Researcher: The target is the nucleotide exchange factor GrpE from Chitinophagaceae: MQHTLAIINQVFEIKQKLEQDNLAGKFERNFNRLFSAFEEEGYTCNNPLGERYTDSRSDCTANIVGRESKNMMITQVIKPIIYQKENGALTLIQKGIVIVESK

The starting nanobody is: EVQLVESGGGLVQAGGSLRLSCAASGFSVEGLFATWYRQAPGKEREWVAAILIEDSTRYADSVKGRFTISRDNSKNTVYLQMNSLKPEDTAVYYCNVLEHEPDAKIYTYWGQGTQVTVSS

In silico complex, binder last:
């Protein structure tokens, strides 16, 4: 589990860096297969980028840029949300670590 | 030991410039979320500027166009260049860096603060 999270986090980070340089499209099949392999091992990786952030959501830890407002959005994702599936149940094993900004 | 040390504060006349430094030891600042805050006596701590994980920058409206946050990975330091300083910029300035481990753990580091005083 400990090494698996580290691997998922590194794959996620590499994908994000390639997206920043407009190179991720070349590797779309590779990333799709990598995340499918993680799912076969029971790990679901969710990227909450672009979602609304509120204090009521429990799946992310937020780092706020600027002043707080009622319209906070997730503008960067440091770590993805990761669930582990065991015996048909999903368990949150990693909260997303996110940066939030007012709209 | 992990440390953040702010420096570069001082007394300056209005219209002047200062460069604040936030030097890290015990971890690398490369690719990390870093923030400058400031706090004047009797006031709430105010967010000033941030450098994000992909090196884009954000500024409070009150400092936009006058302050520049940057990161120098070779010196393991985050900077705040402050130009066209005004008396209302007088405050203790704090650096904050978010460090994360490959697992789920996250650490928030703060420096001790550096005083900036702008005389009219």
């Amino acid at each position: 589990m400990q090494h698996t999270l580290a691997i998922i986090n590194q794959v996620f980070e590499i994908k994000q860096k390639l997206e920043q340089d407009n190179l991720a499209g070349k590797f779309e099949r590779n990333f799709n297969r990598l995340f499918s392999a993680f799912e076969e091992e029971g790990y679901t990786c969710n990227n909450p980028l672009g979602e609304r952030y509120t204090d009521s959501r429990s799946d992310c830890t937020a780092n706020i840029v600027g002043r707080e407002s009622k319209n906070m959005m997730i503008t960067q994702v440091i770590k993805p949300i990761i669930y582990q599936k065991e015996n048909g149940a999903l368990t949150l094993i990693q909260k997303g670590i996110v940066i939030v900004e007012s709209k | 030991e992990v440390q953040l040390v702010e420096s570069g504060g001082g007394l300056v006349q209005a219209g002047g410039s200062l460069r604040l430094s936030c030097a890290a030891s015990g971890f690398s600042v490369e690719g990390l979320f870093a923030t400058w805050y400031r706090q004047a006596p009797g006031k709430e701590r105010e967010w000033v500027a941030a450098i994000l994980i992909e090196d884009s920058t954000r500024y409070a409206d009150s400092v936009k166009g006058r302050f520049t946050i940057s990161r120098d990975n070779s010196k393991n330091t985050v900077y705040l260049q402050m130009n066209s300083l005004k008396p209302e910029d007088t405050a203790v300035y704090y650096c904050n860096v978010l460090e994360h481990e490959p697992d789920a753990k996250i650490y928030t580091y703060w420096g001790q603060g550096t005083q900036v005083t702008v005389s009219s």

Modeller: All structures and binding changes here come from a model's prediction of each variant's interface, not from measurement.

Researcher: Numbering sequentially along each chain, is the binder's L98Y+H100W variant likely to gain or lose affinity?

Modeller: It is predicted to lose affinity, so the start remains the incumbent. In the binder's CDR3, Leu98 grazes target Asn63, Ile78 and Ile97, while His100 rests against Ile78. The larger rings may crowd this patch, but the variant has no reliable pose to show it.

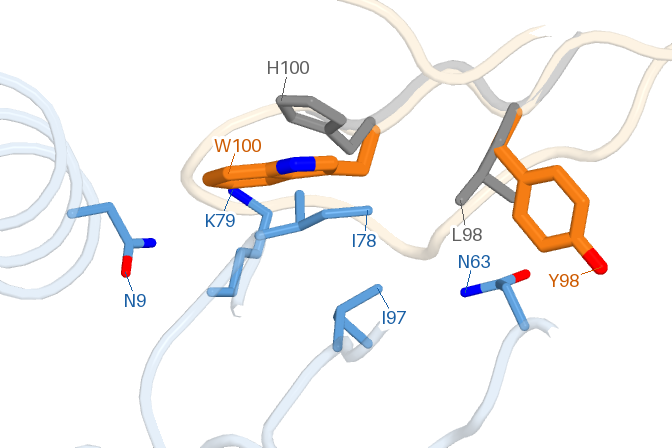
L98Y+H100W overlaid on the earlier pose, with old side chains gray, new ones orange, and target residues including Asn63, Ile78 and Ile97 blue. Dashes in these pictures mark polar contacts in a single prediction; some don't hold up in repeat predictions, and the text doesn't count them.

Researcher: Can I order R58E+L98K without worrying about losing binding?

Modeller: No, predicted binding drops sharply. Arg58 in the binder's CDR2 lies against target Val65 and forms a salt bridge with target Glu101. The new contacts are uncertain, but glutamate would face a like charge, and Lys98 would bring a charge near the target's isoleucines. Either could hurt.

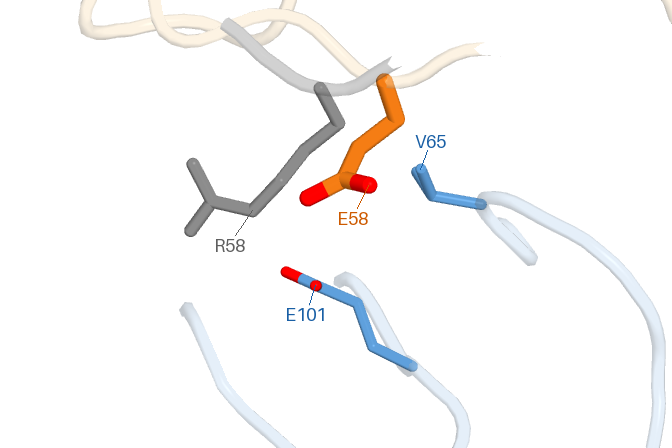
R58E beside target Val65 and Glu101.

Researcher: If I drop R58L from the panel, do I miss a better binder?

Modeller: No, its computed binding is far weaker, with no dependable pose. This step isolates binder Arg58. Leucine could plausibly still touch target Val65 but cannot pair with target Glu101, which suggests that arginine's charge and reach matter.

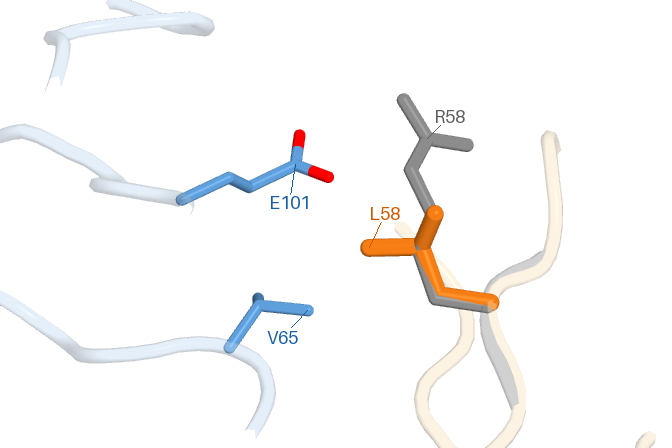
R58L overlaid on the earlier pose, with target Val65 and Glu101.

Researcher: Is binding increased, decreased or unchanged with R58K+P102W?

Modeller: Decreased, in the prediction. Binder Pro102 sits against Ala6 on a target helix, and its backbone hydrogen-bonds to target Asn9. Tryptophan adds bulk there and removes proline's rigidity, while Lys58 keeps the charge with less reach. Without a trustworthy pose, I cannot separate their effects.

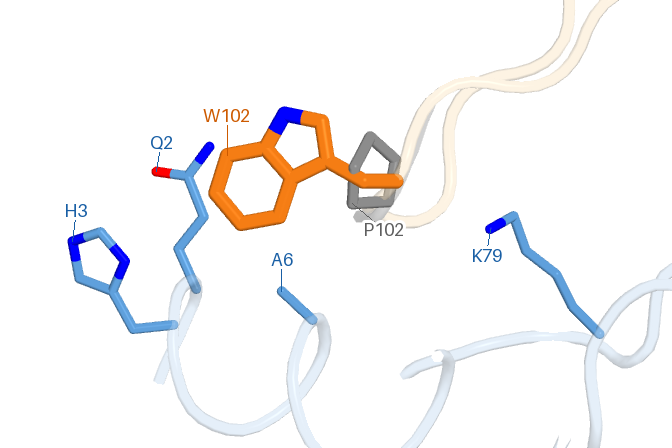
P102W among target Gln2, His3, Ala6 and Lys79.

Researcher: Would L98F alone gain or lose affinity?

Modeller: A loss is expected. Binder Leu98 only brushes the target, yet a larger hydrophobic side chain does not help. The ring's placement is unresolved; perhaps the space beside target Asn63, Ile78 and Ile97 suits a branched shape better.

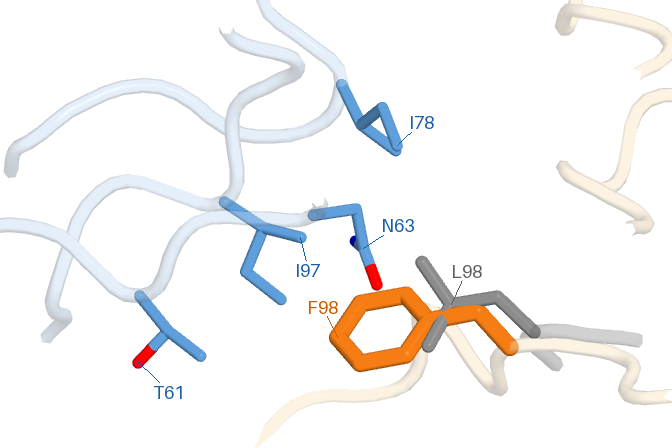
L98F near target Thr61, Asn63, Ile78 and Ile97.

Researcher: Can I order L98H and count on keeping binding?

Modeller: No, modelled binding falls, and the pose is uncertain. Histidine puts a polar ring where binder Leu98 skirts target Ile78 and Ile97. Together with phenylalanine, it suggests that rings fit poorly here whatever their polarity.

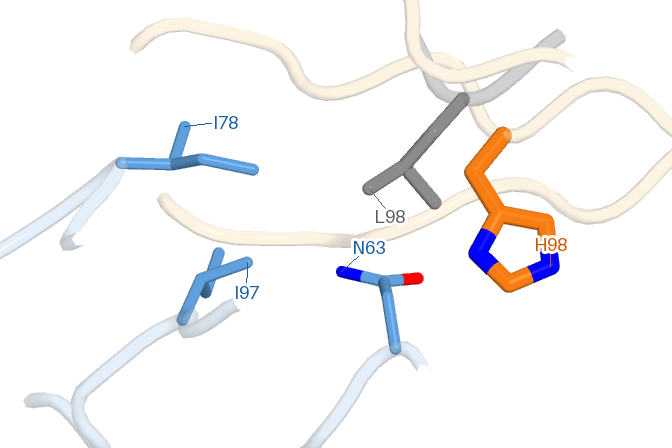
L98H near target Asn63, Ile78 and Ile97.

Researcher: Would leaving out P102S mean missing a better binder?

Modeller: No, it is predicted to bind about the same, so the incumbent stays. Binder Ser102 makes a backbone hydrogen bond to target Lys79, while binder Asp103 takes over proline's partners, target Ala6 and Asn9. The binder loses backbone bonds from Ile53 to target Gln76 and from its own Glu101 to Lys79, plus Ala104's contact with target Gln94. The exchanges seem to balance.

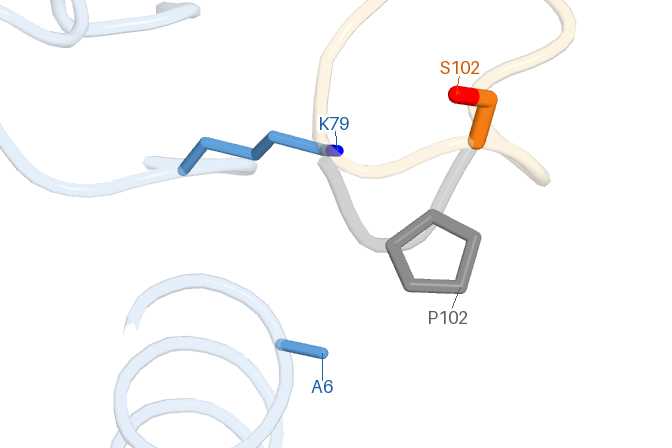
P102S with target Ala6 and Lys79.

Researcher: How would you classify the effect of F33W+E54T?

Modeller: Predicted binding is greatly decreased. Phe33 in the binder's CDR1 covers target Asn63, Val65 and Ile99, while binder Glu54 touches target Gln20 and hydrogen-bonds to Gln76. Tryptophan may be too large, or threonine may miss that bond; no credible pose settles which.

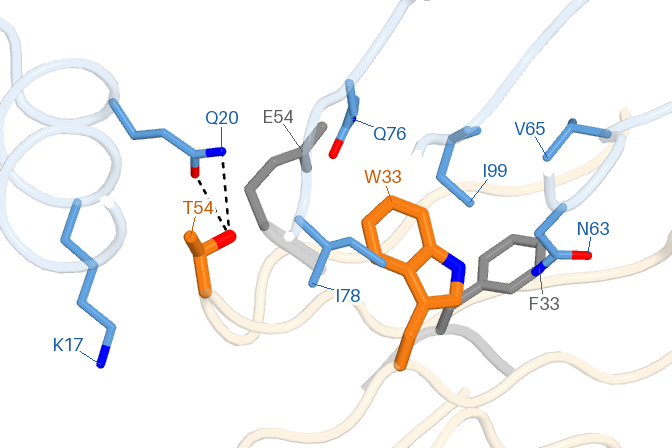
F33W+E54T with target residues including Gln20, Asn63, Val65, Gln76 and Ile99.

Researcher: Is E54D likely to gain or lose affinity?

Modeller: It is predicted to gain a great deal, and becomes the incumbent. Binder Asp54 touches target Gln20 and hydrogen-bonds to Gln76 just as glutamate does, so the contacts do not explain the gain. Possibly the shorter side chain gives up less freedom in making the same bond.

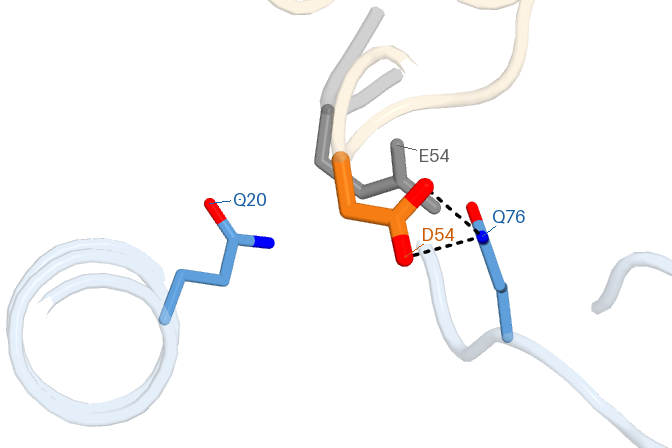
E54D with target Gln20 and Gln76.

Researcher: With Asp54 carried forward, can I add R58K+E101D without losing binding?

Modeller: No, binding is expected to drop. Binder Lys58 retains the contact with target Val65 and the salt bridge to target Glu101, but no longer packs against that glutamate. The binder's own residue 101, now aspartate, keeps its backbone bond to target Lys79, while binder Asp103 loses its bond to that lysine. Either loss may contribute.

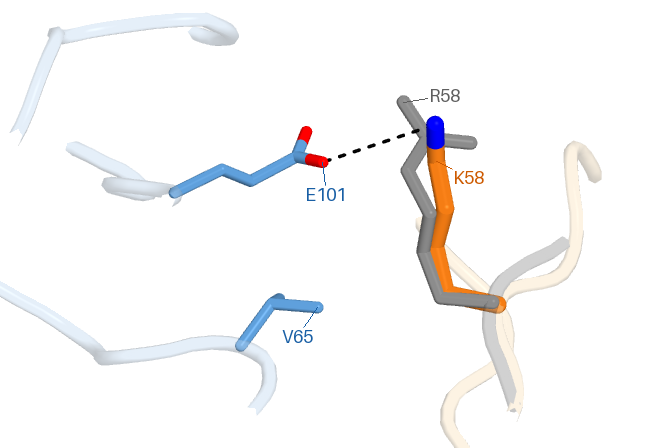
R58K beside target Val65 and Glu101.

Researcher: Would skipping L52F+K105R cost me a better binder?

Modeller: No, computed binding declines steeply. In the incumbent, Leu52 nestles against target Gln76 and Ile99, whereas Lys105 scarcely reaches target Lys79. That makes crowding by the new ring my first suspect, though the mutations come together and their contacts are unresolved.

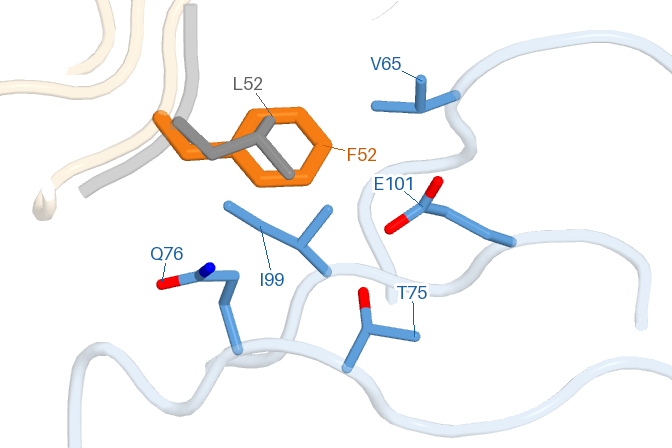
L52F with target residues including Val65, Gln76 and Ile99.

Researcher: Does L52Y+A104K leave binding increased, decreased or unchanged?

Modeller: Strongly decreased, according to the model, which finds no firm pose. Tyrosine again replaces binder Leu52 with a ring, and lysine puts a long, charged side chain where binder Ala104 meets target Gln94. Both could disturb a close fit.

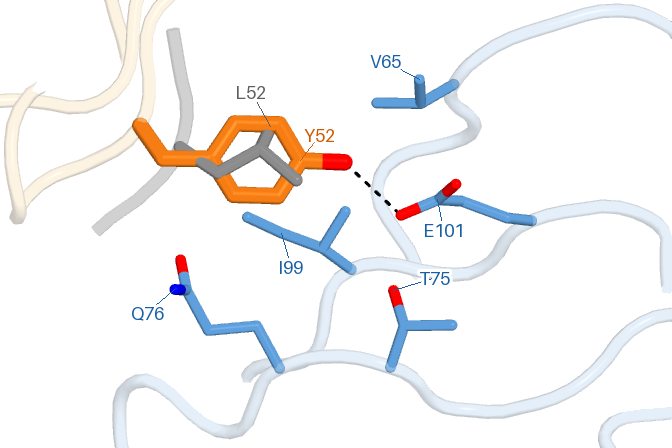
L52Y with target residues including Thr75, Gln76 and Ile99.

Researcher: What is your assessment of L52Y+H100Y, a gain or a loss?

Modeller: A large predicted loss of affinity. Binder His100 leans on target Ile78 and Lys79, and tyrosine may overfill that spot. The new contacts are unknown, but every variant with an aromatic at binder position 52 fares much worse. That implicates the ring, although no step tests it alone.

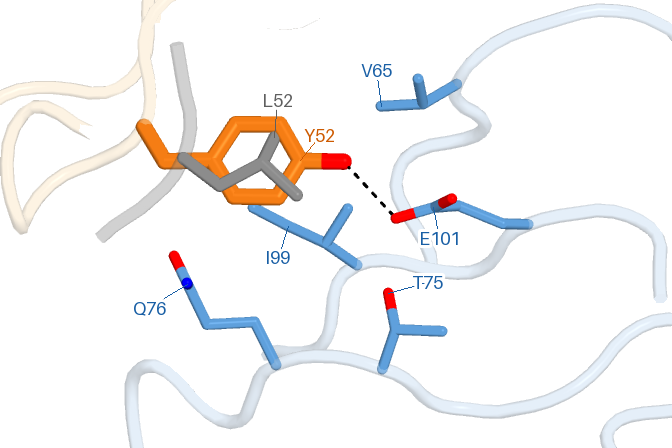
L52Y with target residues including Val65, Ile99 and Glu101.

Researcher: Can I order I53L without giving up binding?

Modeller: Yes, predicted binding holds steady, though the incumbent keeps Ile53. Binder Leu53 preserves the backbone hydrogen bond to target Gln76 and the packing against Gln76 and Ile78. It also reaches target Ile99, with no evident benefit. Either branched hydrophobic shape appears acceptable.

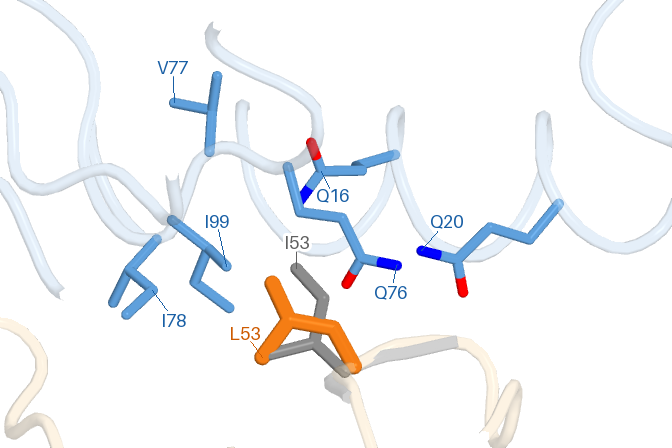
I53L with target residues including Gln76, Ile78 and Ile99.

Researcher: Suppose I cut A50I+I53S from the panel. Am I missing a better binder?

Modeller: No, modelled binding is much weaker, with no reliable placement. Serine could keep binder Ile53's backbone bond but offers little surface to target Gln76 and Ile78. Meanwhile, enlarging binder Ala50, which just grazes target Val65, could crowd the interface.

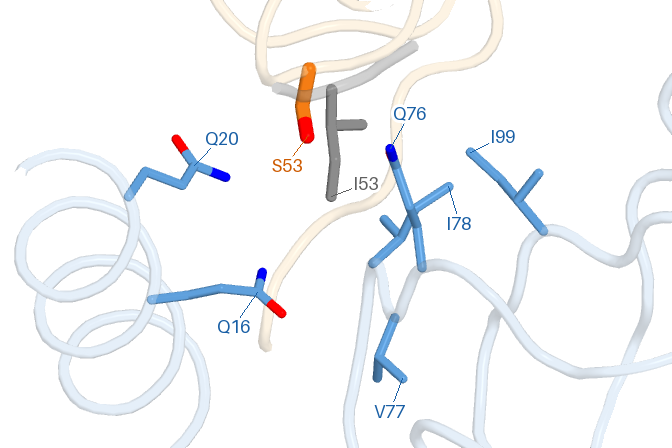
I53S overlaid on the earlier pose, with target residues including Gln76 and Ile78.

Researcher: How do you classify F33L+H100T?

Modeller: Predicted binding is greatly increased, and both mutations join Asp54 in the incumbent. Binder Leu33 keeps target Val65 and Ile99 but lets go of Asn63. Binder Thr100 still touches target Ile78, adds Ile97, and hydrogen-bonds to Lys79 where histidine only packs.

Elsewhere, binder Leu52 gains target Val65 and binder Ile106 gains target Thr61, while binder Glu101 and Asp103 lose their backbone bonds to Lys79. The smaller side chains may let the surfaces settle together, but the credit belongs to the pair.

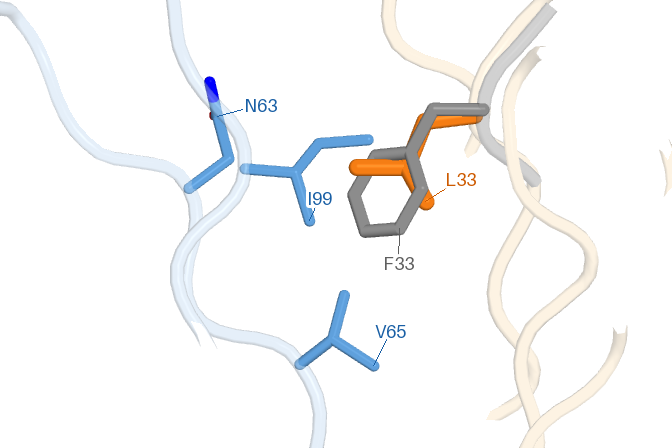
F33L with target Asn63, Val65 and Ile99.

Researcher: From there, is L33Q+I53V likely to gain or lose affinity?

Modeller: It is expected to lose heavily. Glutamine would put a polar amide where binder Leu33 covers the hydrophobic target residues Val65 and Ile99. Valine shortens binder Ile53 beside target Gln76 and Ile78. Both could weaken packing, though the pose is too uncertain to tell.

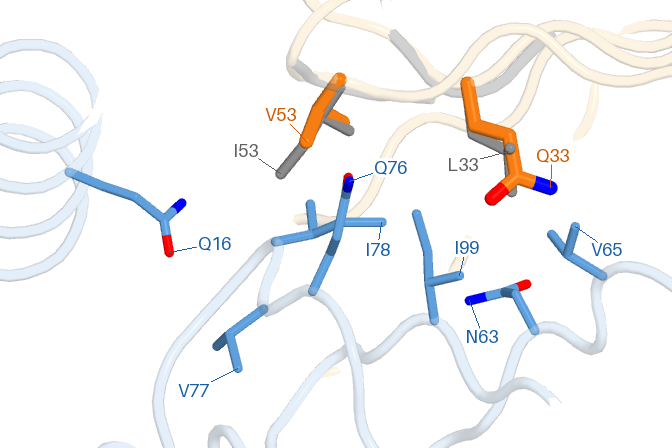
L33Q+I53V overlaid on the earlier pose, with target residues including Val65, Gln76, Ile78 and Ile99.

Researcher: Can I order E101D+D103L without worrying about binding?

Modeller: Yes, binding is predicted to improve, making this the incumbent. Binder Asp103 only skims target Ala6, Asn9 and Gln94, whereas Leu103 settles against Gln2 and Ala6 on the helix. Binder residue 101 hardly touches target Lys79 before or after. Leucine's packing is a plausible cause, but it is not tested alone.

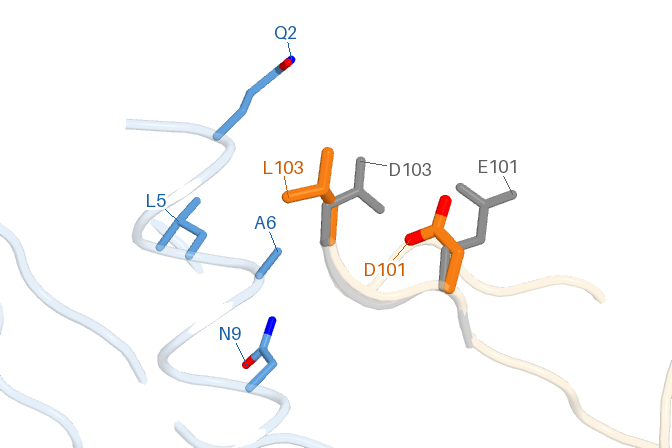
E101D+D103L with target Gln2, Leu5, Ala6 and Asn9.

Researcher: Which design comes out best overall?

Modeller: The one carrying F33L+E54D+H100T+E101D+D103L. It has a confidently modelled interface and is predicted to bind far better than the start.

Its sequence is: EVQLVESGGGLVQAGGSLRLSCAASGFSVEGLLATWYRQAPGKEREWVAAILIDDSTRYADSVKGRFTISRDNSKNTVYLQMNSLKPEDTAVYYCNVLETDPLAKIYTYWGQGTQVTVSS

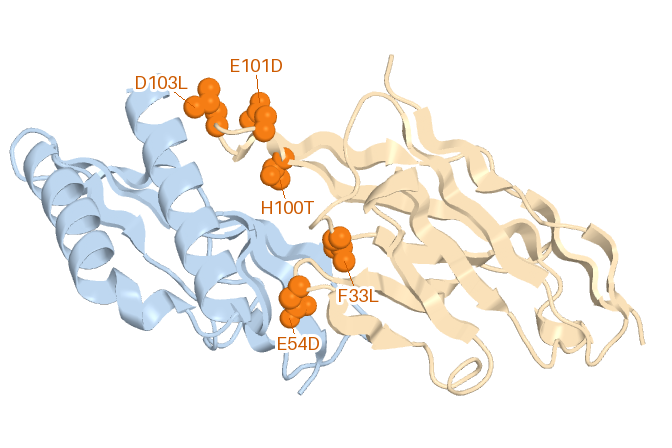
The whole final complex, with the target pale blue, the binder pale orange, and side chains that differ from the start as orange spheres.

Researcher: What does this target want from a binder?

Modeller: The predictions favor medium-sized aliphatic side chains over the target's strands. Binder Leu33, Leu52 and either isoleucine or leucine at 53 cover target Val65, Gln76, Ile78 and Ile99. Binder Trp47 meets target Val65 and Gly66, and binder Ile106 meets target Thr61 and Ile97.

Around that patch, they favor well-matched polar partners: binder Arg58 for target Glu101, a short acid at binder position 54 for target Gln76, and binder Thr100 for target Lys79. In the final model, binder Ser56 also hydrogen-bonds to Gln76, and binder Asp61 forms a salt bridge with target Arg67. The target's first helix takes nonpolar contact from binder Pro102 and Leu103, though serine is tolerated at 102 in the starting design.

The predictions argue most directly against removing the charge at binder position 58 or putting a ring at 98. On the weaker evidence of paired mutations, they also discourage aromatics at 52, larger rings at 33 and 100, and polar replacements at 33 and 53.